# Redesigning a minibinder against a DUF4843 domain-containing protein

Target, a DUF4843 domain-containing protein from Sphingobacteriaceae: MKYLLYVTMVFSLFSCKKEAVETYQGKDGVSFFAYTFQQLHTTATRSYSFAFQSTVKTRDTMFIPLRITGRLSDQPRTVLLKTAAGTSATAGVDFELNEVAIPPGVSIFNYPLVLINSVGMASNVYRIVLEPSETKDFTLGTLGQTPANSVSQGTEENFRYLKIDVTAQYIEPAYWEVYLAADFGAFSALKYKFMVKVLGITDFSYEQIGSDGLLNFPVALRNALATYEAENGPLLDENGQQISFP

Starting binder, 70 residues in three helices: MSEREERREERREMRDEMFRELREIYEEYKEANGNEDEVLEVIEKHDNLMEEFGGLDFFDMIEMYERAER

Here is the predicted structure of the unmutated complex.
Amino acid sequence: MKYLLYVTMVFSLFSCKKEAVETYQGKDGVSFFAYTFQQLHTTATRSYSFAFQSTVKTRDTMFIPLRITGRLSDQPRTVLLKTAAGTSATAGVDFELNEVAIPPGVSIFNYPLVLINSVGMASNVYRIVLEPSETKDFTLGTLGQTPANSVSQGTEENFRYLKIDVTAQYIEPAYWEVYLAADFGAFSALKYKFMVKVLGITDFSYEQIGSDGLLNFPVALRNALATYEAENGPLLDENGQQISFP
Amino acid sequence: MSEREERREERREMRDEMFRELREIYEEYKEANGNEDEVLEVIEKHDNLMEEFGGLDFFDMIEMYERAER
């Protein structure tokens, strides 16, 4: 089925706008979502750290993808998010939730969540639990109609909430396992601090360091670590484990 | 060229190709301009890469590139 749609799409991309199967009967819905492959499913807990910024920032924006269900609108519509139970962050201190207009004609909208590098961020990890607010334009989170080439893997409740952890501490970046672990070894906050100190770089994403950084920086770090340990003894992380670079 | 150097160069080339494809995904996502069906087409087009390096969901990958542009 999916492969036939994929092949047919090559020839019919310019001729096919599939009509909605359902007649619109009420308010449209807004939900959180993720895709693993072509499967719609619940969102993972997301995280953000100010520690990884190349410059000190007091504010930053995290974009939250929202799924809009129902008929596409030719008019702007208003979306608002609110906090839910489990939230430890404080509105106006640690983050801001602004009402925003969704452009006409979109079914995915990137909501601009404002994060604030508050004094507490240096020593805490705060949690924000978000859910959509009901407005004249939208009901609370819903699965809505599943796209033709996707399979839903969740309940309506599972799409209603998003958990975000925000801090200014060194926490494991989402990209560590995929991009860095093979070259830099296991993550620890102490290891990361050592990397920052030796290299003067705070963001080790591929966009910042490239394939040359992935190859060359571990060598420089091994050499710096060997020099440090010759003088000071083994460098242990917060778990008592000696740090290493493979 | 030693066997060790050949393996290192092969890993470098594979990583460079992986990141070129990830940037392509990001650009195609931007071109979809909030159209879910077009986003799903981008995901389907790049299934092999996402499966091979699938520790991240699609929007975690997009966020990495949006952050880099900010």

The site had two parts. Binder helix 1 lay against a helical patch of the target containing Tyr179, Asp183 and Tyr206. Helices 2 and 3 reached across the target's strands, around Tyr35, Phe37, Phe63, Pro65 and Ile108. All structures and outcomes described here were computed, and none was measured in a laboratory.

Each mutant was made from the best design so far and compared with it. Its swaps were carried forward only where stated. Below, residues belong to the binder unless assigned to the target.

Mutant 1. Phe19Leu + Glu36Arg altered both parts of the interface. Phe19, in helix 1, had rested on target Tyr179 and Tyr206. Glu36, in helix 2, had a salt bridge to target Arg67 and a hydrogen bond to target Tyr35. For this variant, predicted binding deteriorated sharply. No reliable pose emerged. Repulsion between the new arginine and target Arg67 was a plausible cause, although neither swap was tested alone.

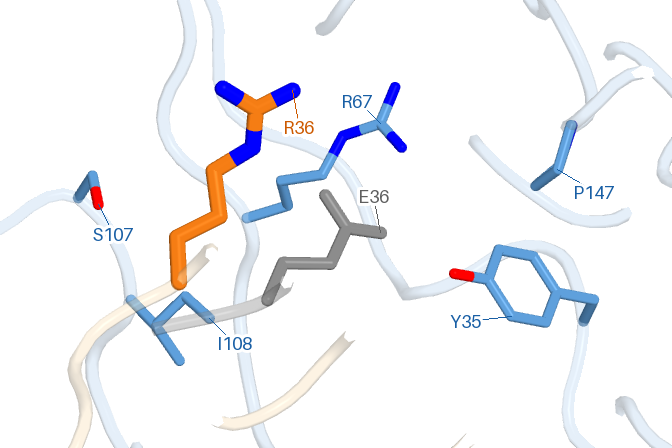
Glu36Arg near target Tyr35, Arg67 and Ile108, with the old side chain gray, the new one orange and target residues blue. These views use one predicted model apiece and draw its polar contacts as dashes; the text counts only contacts that most of the models share.

Mutant 2. Glu36Ile + Glu51Trp replaced that same glutamate and another in helix 2, which had leaned on target Phe37. This binder was a weaker predicted hit than the starting design. Ile36 contacted target Phe33, Ser107 and Ile108, while Trp51 only grazed target Gln39. The nonpolar contacts may not have repaid the lost salt bridge, hydrogen bond and packing.

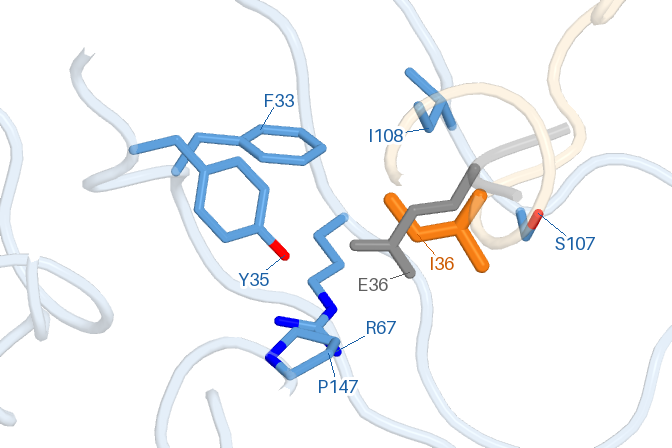
Glu36Ile among target Phe33, Tyr35, Arg67, Ser107 and Ile108.

Mutant 3. In Gly34Met + Asp37Asn + Met64Ala, the loop glycine had formed backbone hydrogen bonds with target Ser107 and Ile108. Asp37 had no steady partner, and Met64, in helix 3, had touched target Tyr179. With these swaps applied, modelled binding was greatly reduced. The binder could not be placed with confidence. Glycine permits close approaches and unusual backbone angles, so methionine may have disrupted the pairing, though shortening Met64 could also have contributed.

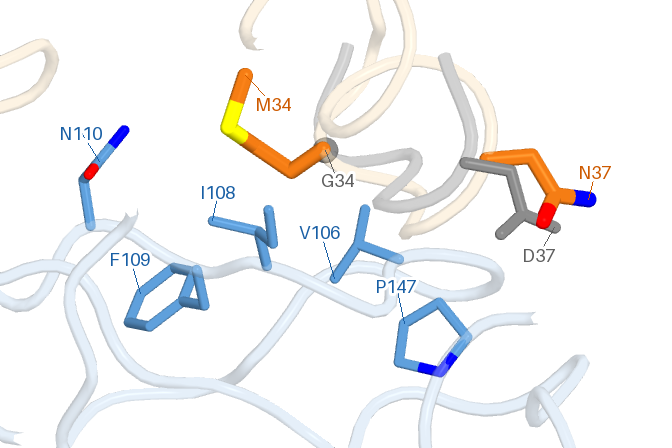
Gly34Met + Asp37Asn laid onto the earlier design's pose, near target Val106, Ile108 and Asn110.

Mutant 4. Glu41Leu + Glu63Pro + Arg70His changed two glutamates with little or no target contact, along with the terminal arginine. Arg70 had bridged to target Asp60 and contacted target Thr61 and Phe63. The mutant ended up a weaker binder in the prediction. The pose shifted, and none of the new residues held a steady contact. Either the missing salt bridge or a proline distorting helix 3 could account for this.

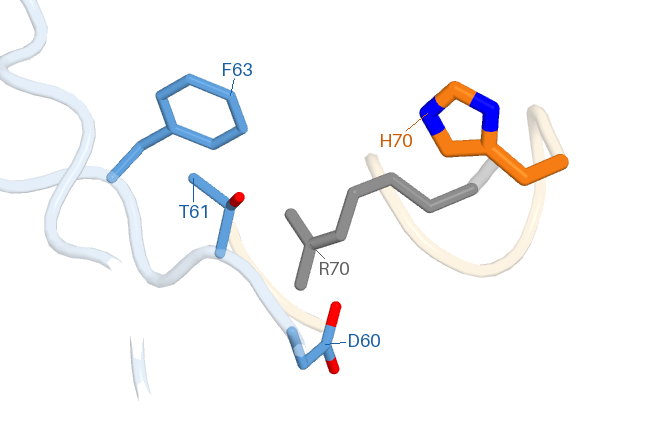
Arg70His with target Asp60, Thr61 and Phe63.

Mutant 5. Phe19Ile + Phe59Glu removed the ring facing the two target tyrosines and another, in helix 3, that had nestled against target Phe33 and Pro65. For this pair, computed binding got much worse. No dependable complex was found. Burying a carboxylate against nonpolar groups is costly, which made Glu59 a likely contributor, possibly together with Ile19.

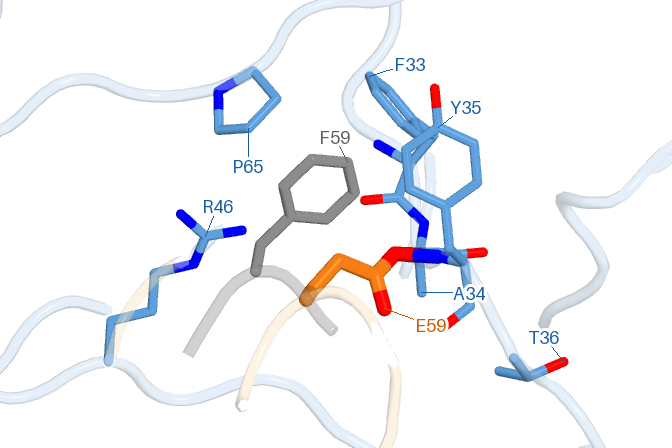
Phe59Glu near target Phe33, Tyr35, Arg46 and Pro65.

Mutant 6. Phe19Ile + Asn35Arg paired the same isoleucine with a swap at a loop residue that had only brushed target Ser107. Binding of this variant was predicted to deteriorate. Ile19 still reached target Tyr179 and Tyr206, and Arg35 stayed marginal. Isoleucine branches close to the backbone and perhaps fitted the tyrosines less well, although the contacts showed no clear defect.

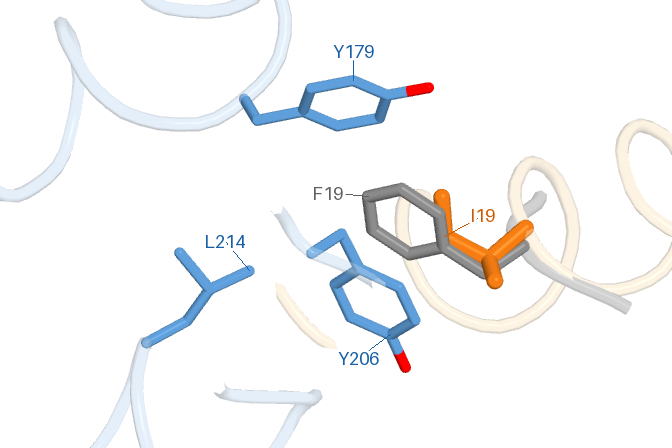
Phe19Ile beside target Tyr179, Tyr206 and Leu214.

Mutant 7. Leu56Glu + Phe59Glu + Tyr65Phe changed residues in and just before helix 3 that had touched target Tyr179, Phe33 with Pro65, and Glu207, respectively. The result was a far weaker predicted hit than the best design so far. Its placement was uncertain. Glu59 again came under suspicion, though the second new charge and the lost hydroxyl could not be excluded.

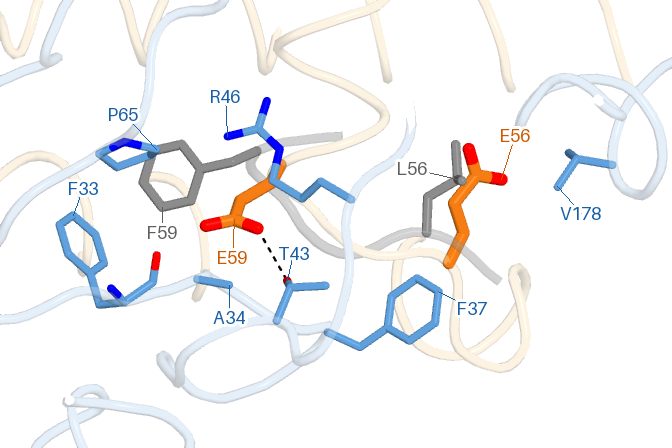
Leu56Glu + Phe59Glu with target Phe33, Phe37, Arg46, Pro65 and Val178.

Mutant 8. Phe19Ile + Asp47Glu combined the isoleucine with a longer acid in helix 2, where Asp47 had skimmed target Phe37 and Gln38. With both applied, expected binding was reduced. Ile19 kept its tyrosine contacts and Glu47 settled on target Phe37, but Arg12 lost its salt bridge to target Asp212. Ile19 had now accompanied three setbacks, suggesting a poor fit without proving it.

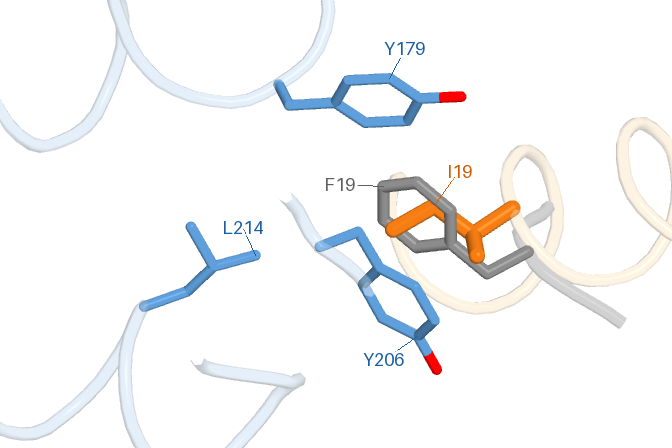
Phe19Ile and the neighboring target residues Tyr179, Tyr206 and Leu214.

Mutant 9. Phe19Leu + Gly55Pro revisited leucine opposite the target tyrosines and replaced a loop glycine that had no steady contact. The mutant ended up a stronger predicted binder, and both swaps were carried forward. Leu19 kept target Tyr206 as its partner, Pro55 met target His41, and Glu44 and Asp47 gained packing against target Asn149 and Phe37, respectively. Proline may have stiffened the loop in a useful shape, although its effect was not isolated. The tolerance of Leu19 also pointed toward Arg36 as the problem in mutant 1.

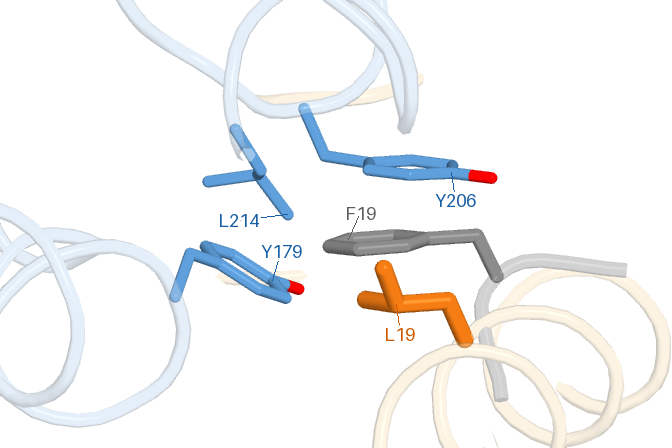
Phe19Leu beside target Tyr179, Tyr206 and Leu214.

Mutant 10. Arg8Leu + Glu51His changed residues in helices 1 and 2 that now only grazed target Pro246 and Gln39, respectively. Here, modelled binding got much worse. Both new side chains remained peripheral, so their own contacts did not explain the drop. The effect may have been indirect, since Glu44 parted from target Asn149 and Asp47 from target Gln38.

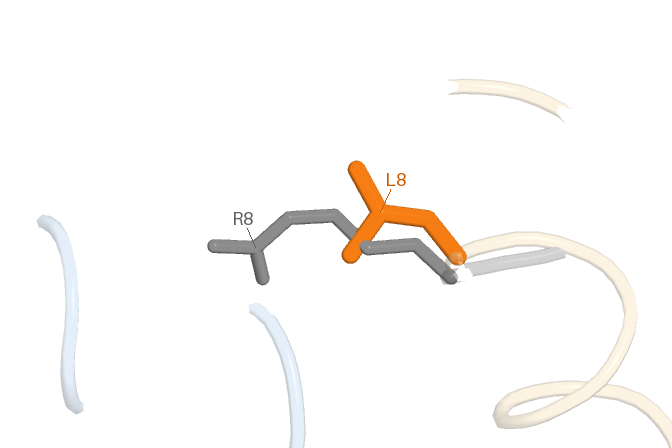
Arg8Leu, with the old binder laid onto the new pose and no target residue near enough to draw.

Mutant 11. Asp57Phe + Arg67Lys replaced a loop aspartate hydrogen-bonded to target Thr43 and a helix 3 arginine bridged to target Asp60. Predicted binding of this variant deteriorated severely. No convincing pose remained. A phenyl ring cannot reproduce aspartate's hydrogen bonds, and lysine keeps arginine's charge without its reach or geometry, so either swap may have been responsible.

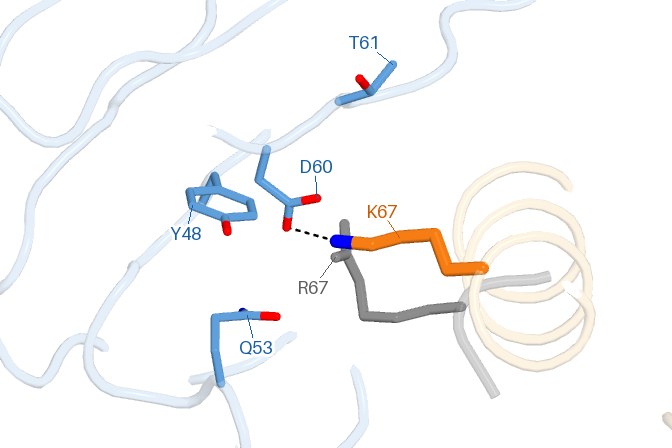
Arg67Lys near target Tyr48, Gln53, Asp60 and Thr61.

Mutant 12. In Asp47Arg + Gly54Pro + Met64Gln, the aspartate had hydrogen-bonded to the target backbone from Gln38 to Leu40. Gly54 had brushed target Gln39, and Met64 had lain against target Tyr179 and Ser205. With these swaps, computed binding was reduced. Arg47 retained only packing on target Phe37, Pro54 and Gln64 made faint contacts, and Leu56 lost its backbone pairing with target Gln39. Arginine cannot accept hydrogen bonds as a carboxylate does, which may have loosened this region, as may the added proline.

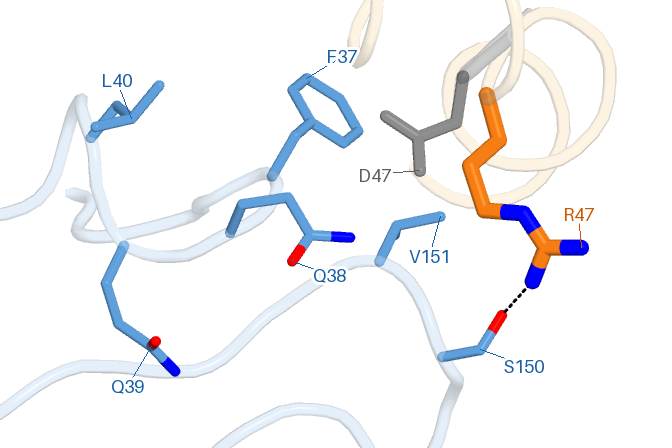
Asp47Arg alongside target Phe37, Gln38, Gln39 and Leu40.

Mutant 13. Arg23Tyr + Asp47Asn + Phe59Met changed the same aspartate, a helix 1 arginine bridged to target Glu207, and the ring seated on target Phe33, Thr42 and Pro65. This binder was a weaker predicted hit than the best design so far. In a shifted pose, Tyr23 had no steady partner and Met59 reached only target Pro65. Asn47 traded the bonds to the target backbone for bonding to target Asn149. Losses at all three positions probably added up.

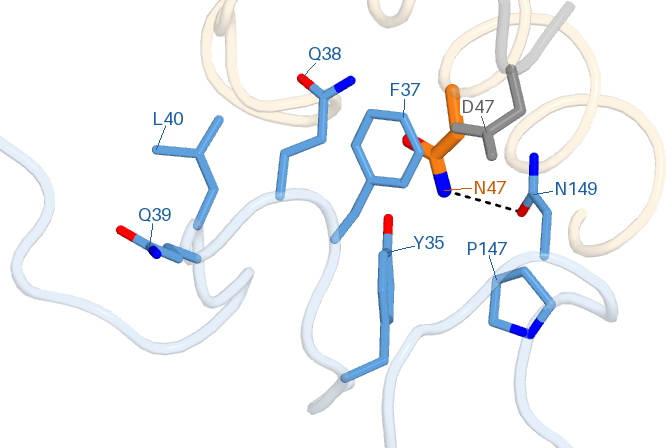
Asp47Asn with target Phe37, Gln38, Gln39, Leu40 and Asn149.

Mutant 14. Glu44Arg + Met50Gln + Phe59Tyr added a hydroxyl to that ring and replaced helix 2 residues touching target Asn149 and Gln39, respectively. The mutant ended up a weaker binder in the model. Arg44 kept its partner, Gln50 hydrogen-bonded to the backbone of target Phe37, and Tyr59 touched target Phe33 and Pro65 but no longer target Thr42. The hydroxyl may have been awkward there, but these modest changes identified no clear cause.

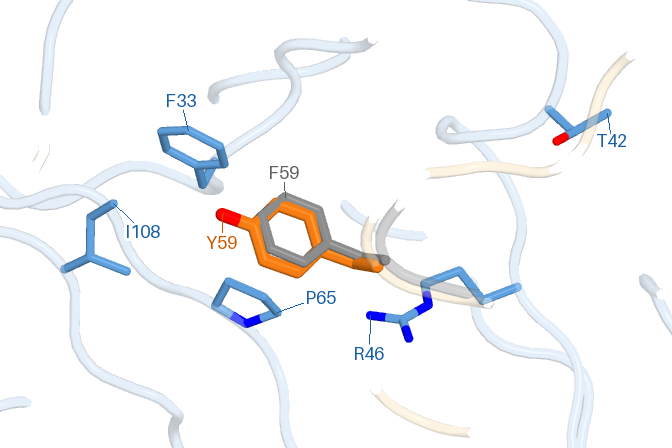
Phe59Tyr among target Phe33, Thr42, Arg46 and Pro65.

Mutant 15. Arg15Leu + Leu19Phe + Asp60Gln restored the ring where leucine had touched target Tyr206. It also removed the salt bridges from Arg15, in helix 1, to target Asp183 and from binder Asp60, in helix 3, to target Arg46. For this combination, predicted binding got better, and all three swaps were carried forward. The pose shifted, with Leu15 and Phe19 both on target Tyr179, Phe19 also on target Tyr206, and Gln60 on target Ala174. Fuller nonpolar cover of the tyrosines may have helped, while Arg11 and Asp57 now paired with the vacated target charges. No single swap could be credited.

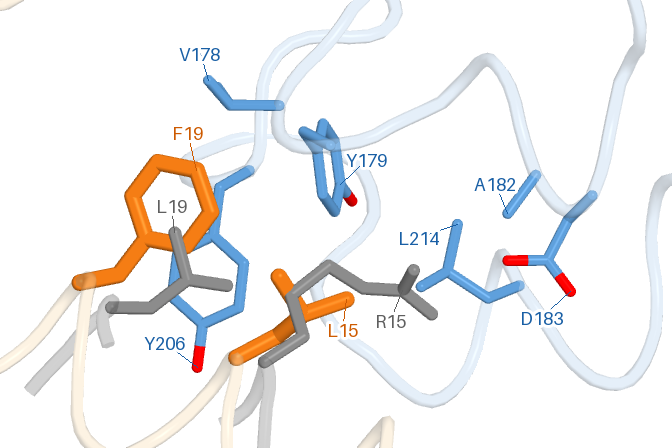
Arg15Leu + Leu19Phe near target Tyr179, Asp183, Tyr206 and Leu214.

Mutant 16. In Gly54Pro + Asp57Ala + Glu63Asp, the glycine had skimmed target Val178 and the glutamate had rested on target Met62. Asp57 had bonded to target Thr42 and Arg46. Modelled binding of this variant deteriorated greatly. The pose moved, Pro54 and Ala57 made only glancing contacts, and Asp63 took over the bridge to target Arg46. Losing Asp57 and introducing Pro54 had each accompanied an earlier setback, so both were plausible causes.

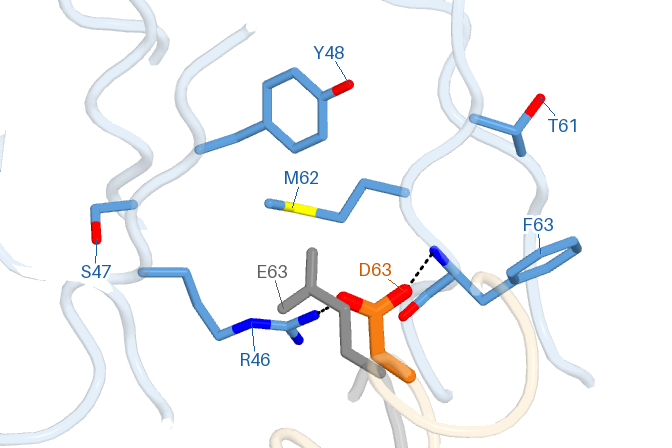
Glu63Asp with target Arg46, Met62 and Phe63.

Mutant 17. Glu51Ala + Met64Gln replaced a glutamate contacting target Phe37 and Gln38 and a methionine lying on target Tyr175. This binder was a predicted hit comparable to the best design so far, and it was not adopted. In a shifted pose, Ala51 still touched target Phe37, while Gln64 reached target Tyr175, Ser205 and Tyr206. Both positions seemed tolerant, unless opposing effects cancelled.

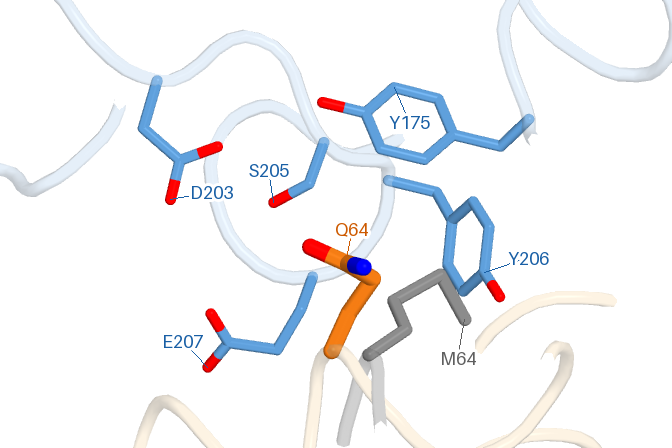
Met64Gln near target Tyr175, Ser205 and Tyr206.

The best design overall was mutant 15, which differed from the start by Arg15Leu + Gly55Pro + Asp60Gln. It was predicted to bind far better than the starting design, with a confidently modelled interface.

Final sequence: MSEREERREERREMLDEMFRELREIYEEYKEANGNEDEVLEVIEKHDNLMEEFGPLDFFQMIEMYERAER

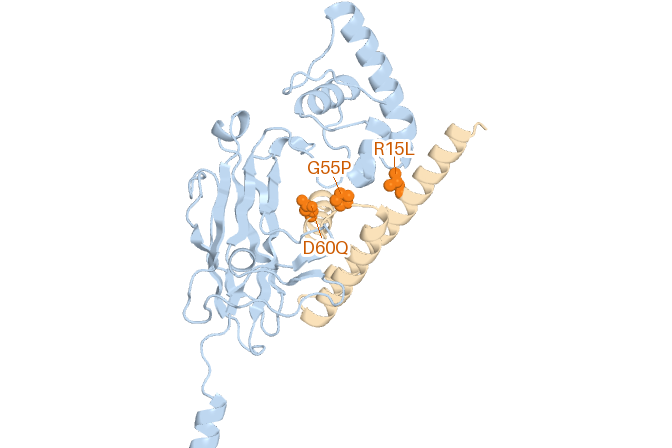
The whole final complex, with the target pale blue, the binder pale orange and side chains that differ from the start as orange spheres.

Because swaps always came in groups, the target's preferences remained inferences. On its helical patch, the predictions favored nonpolar side chains, Leu15 and Phe19, over target Tyr179 and Tyr206, with leucine also tolerated at position 19. Polar partners surrounded them: Arg11 for target Asp183, Arg23 for target Glu207, and Asp16 for target Tyr206 and Ser211.

Across the target's strands and loops, they favored Gly34 for backbone pairing, Glu36 opposite target Arg67, and phenylalanine at position 59 against target Phe33 and Pro65. They also favored hydrogen-bonding aspartates at 47 and 57, proline at 55, and arginines at 67 and 70 near target Asp60. Positions 51 and 64 appeared to allow some variation.

The predictions argued against a positive charge at binder position 36, a negative charge at 59, a bulky residue at 34 and a nonpolar residue at 57, each of which accompanied a large decline. Isoleucine at 19 and proline at 54 or 63 likewise appeared only in mutants with weaker predicted binding.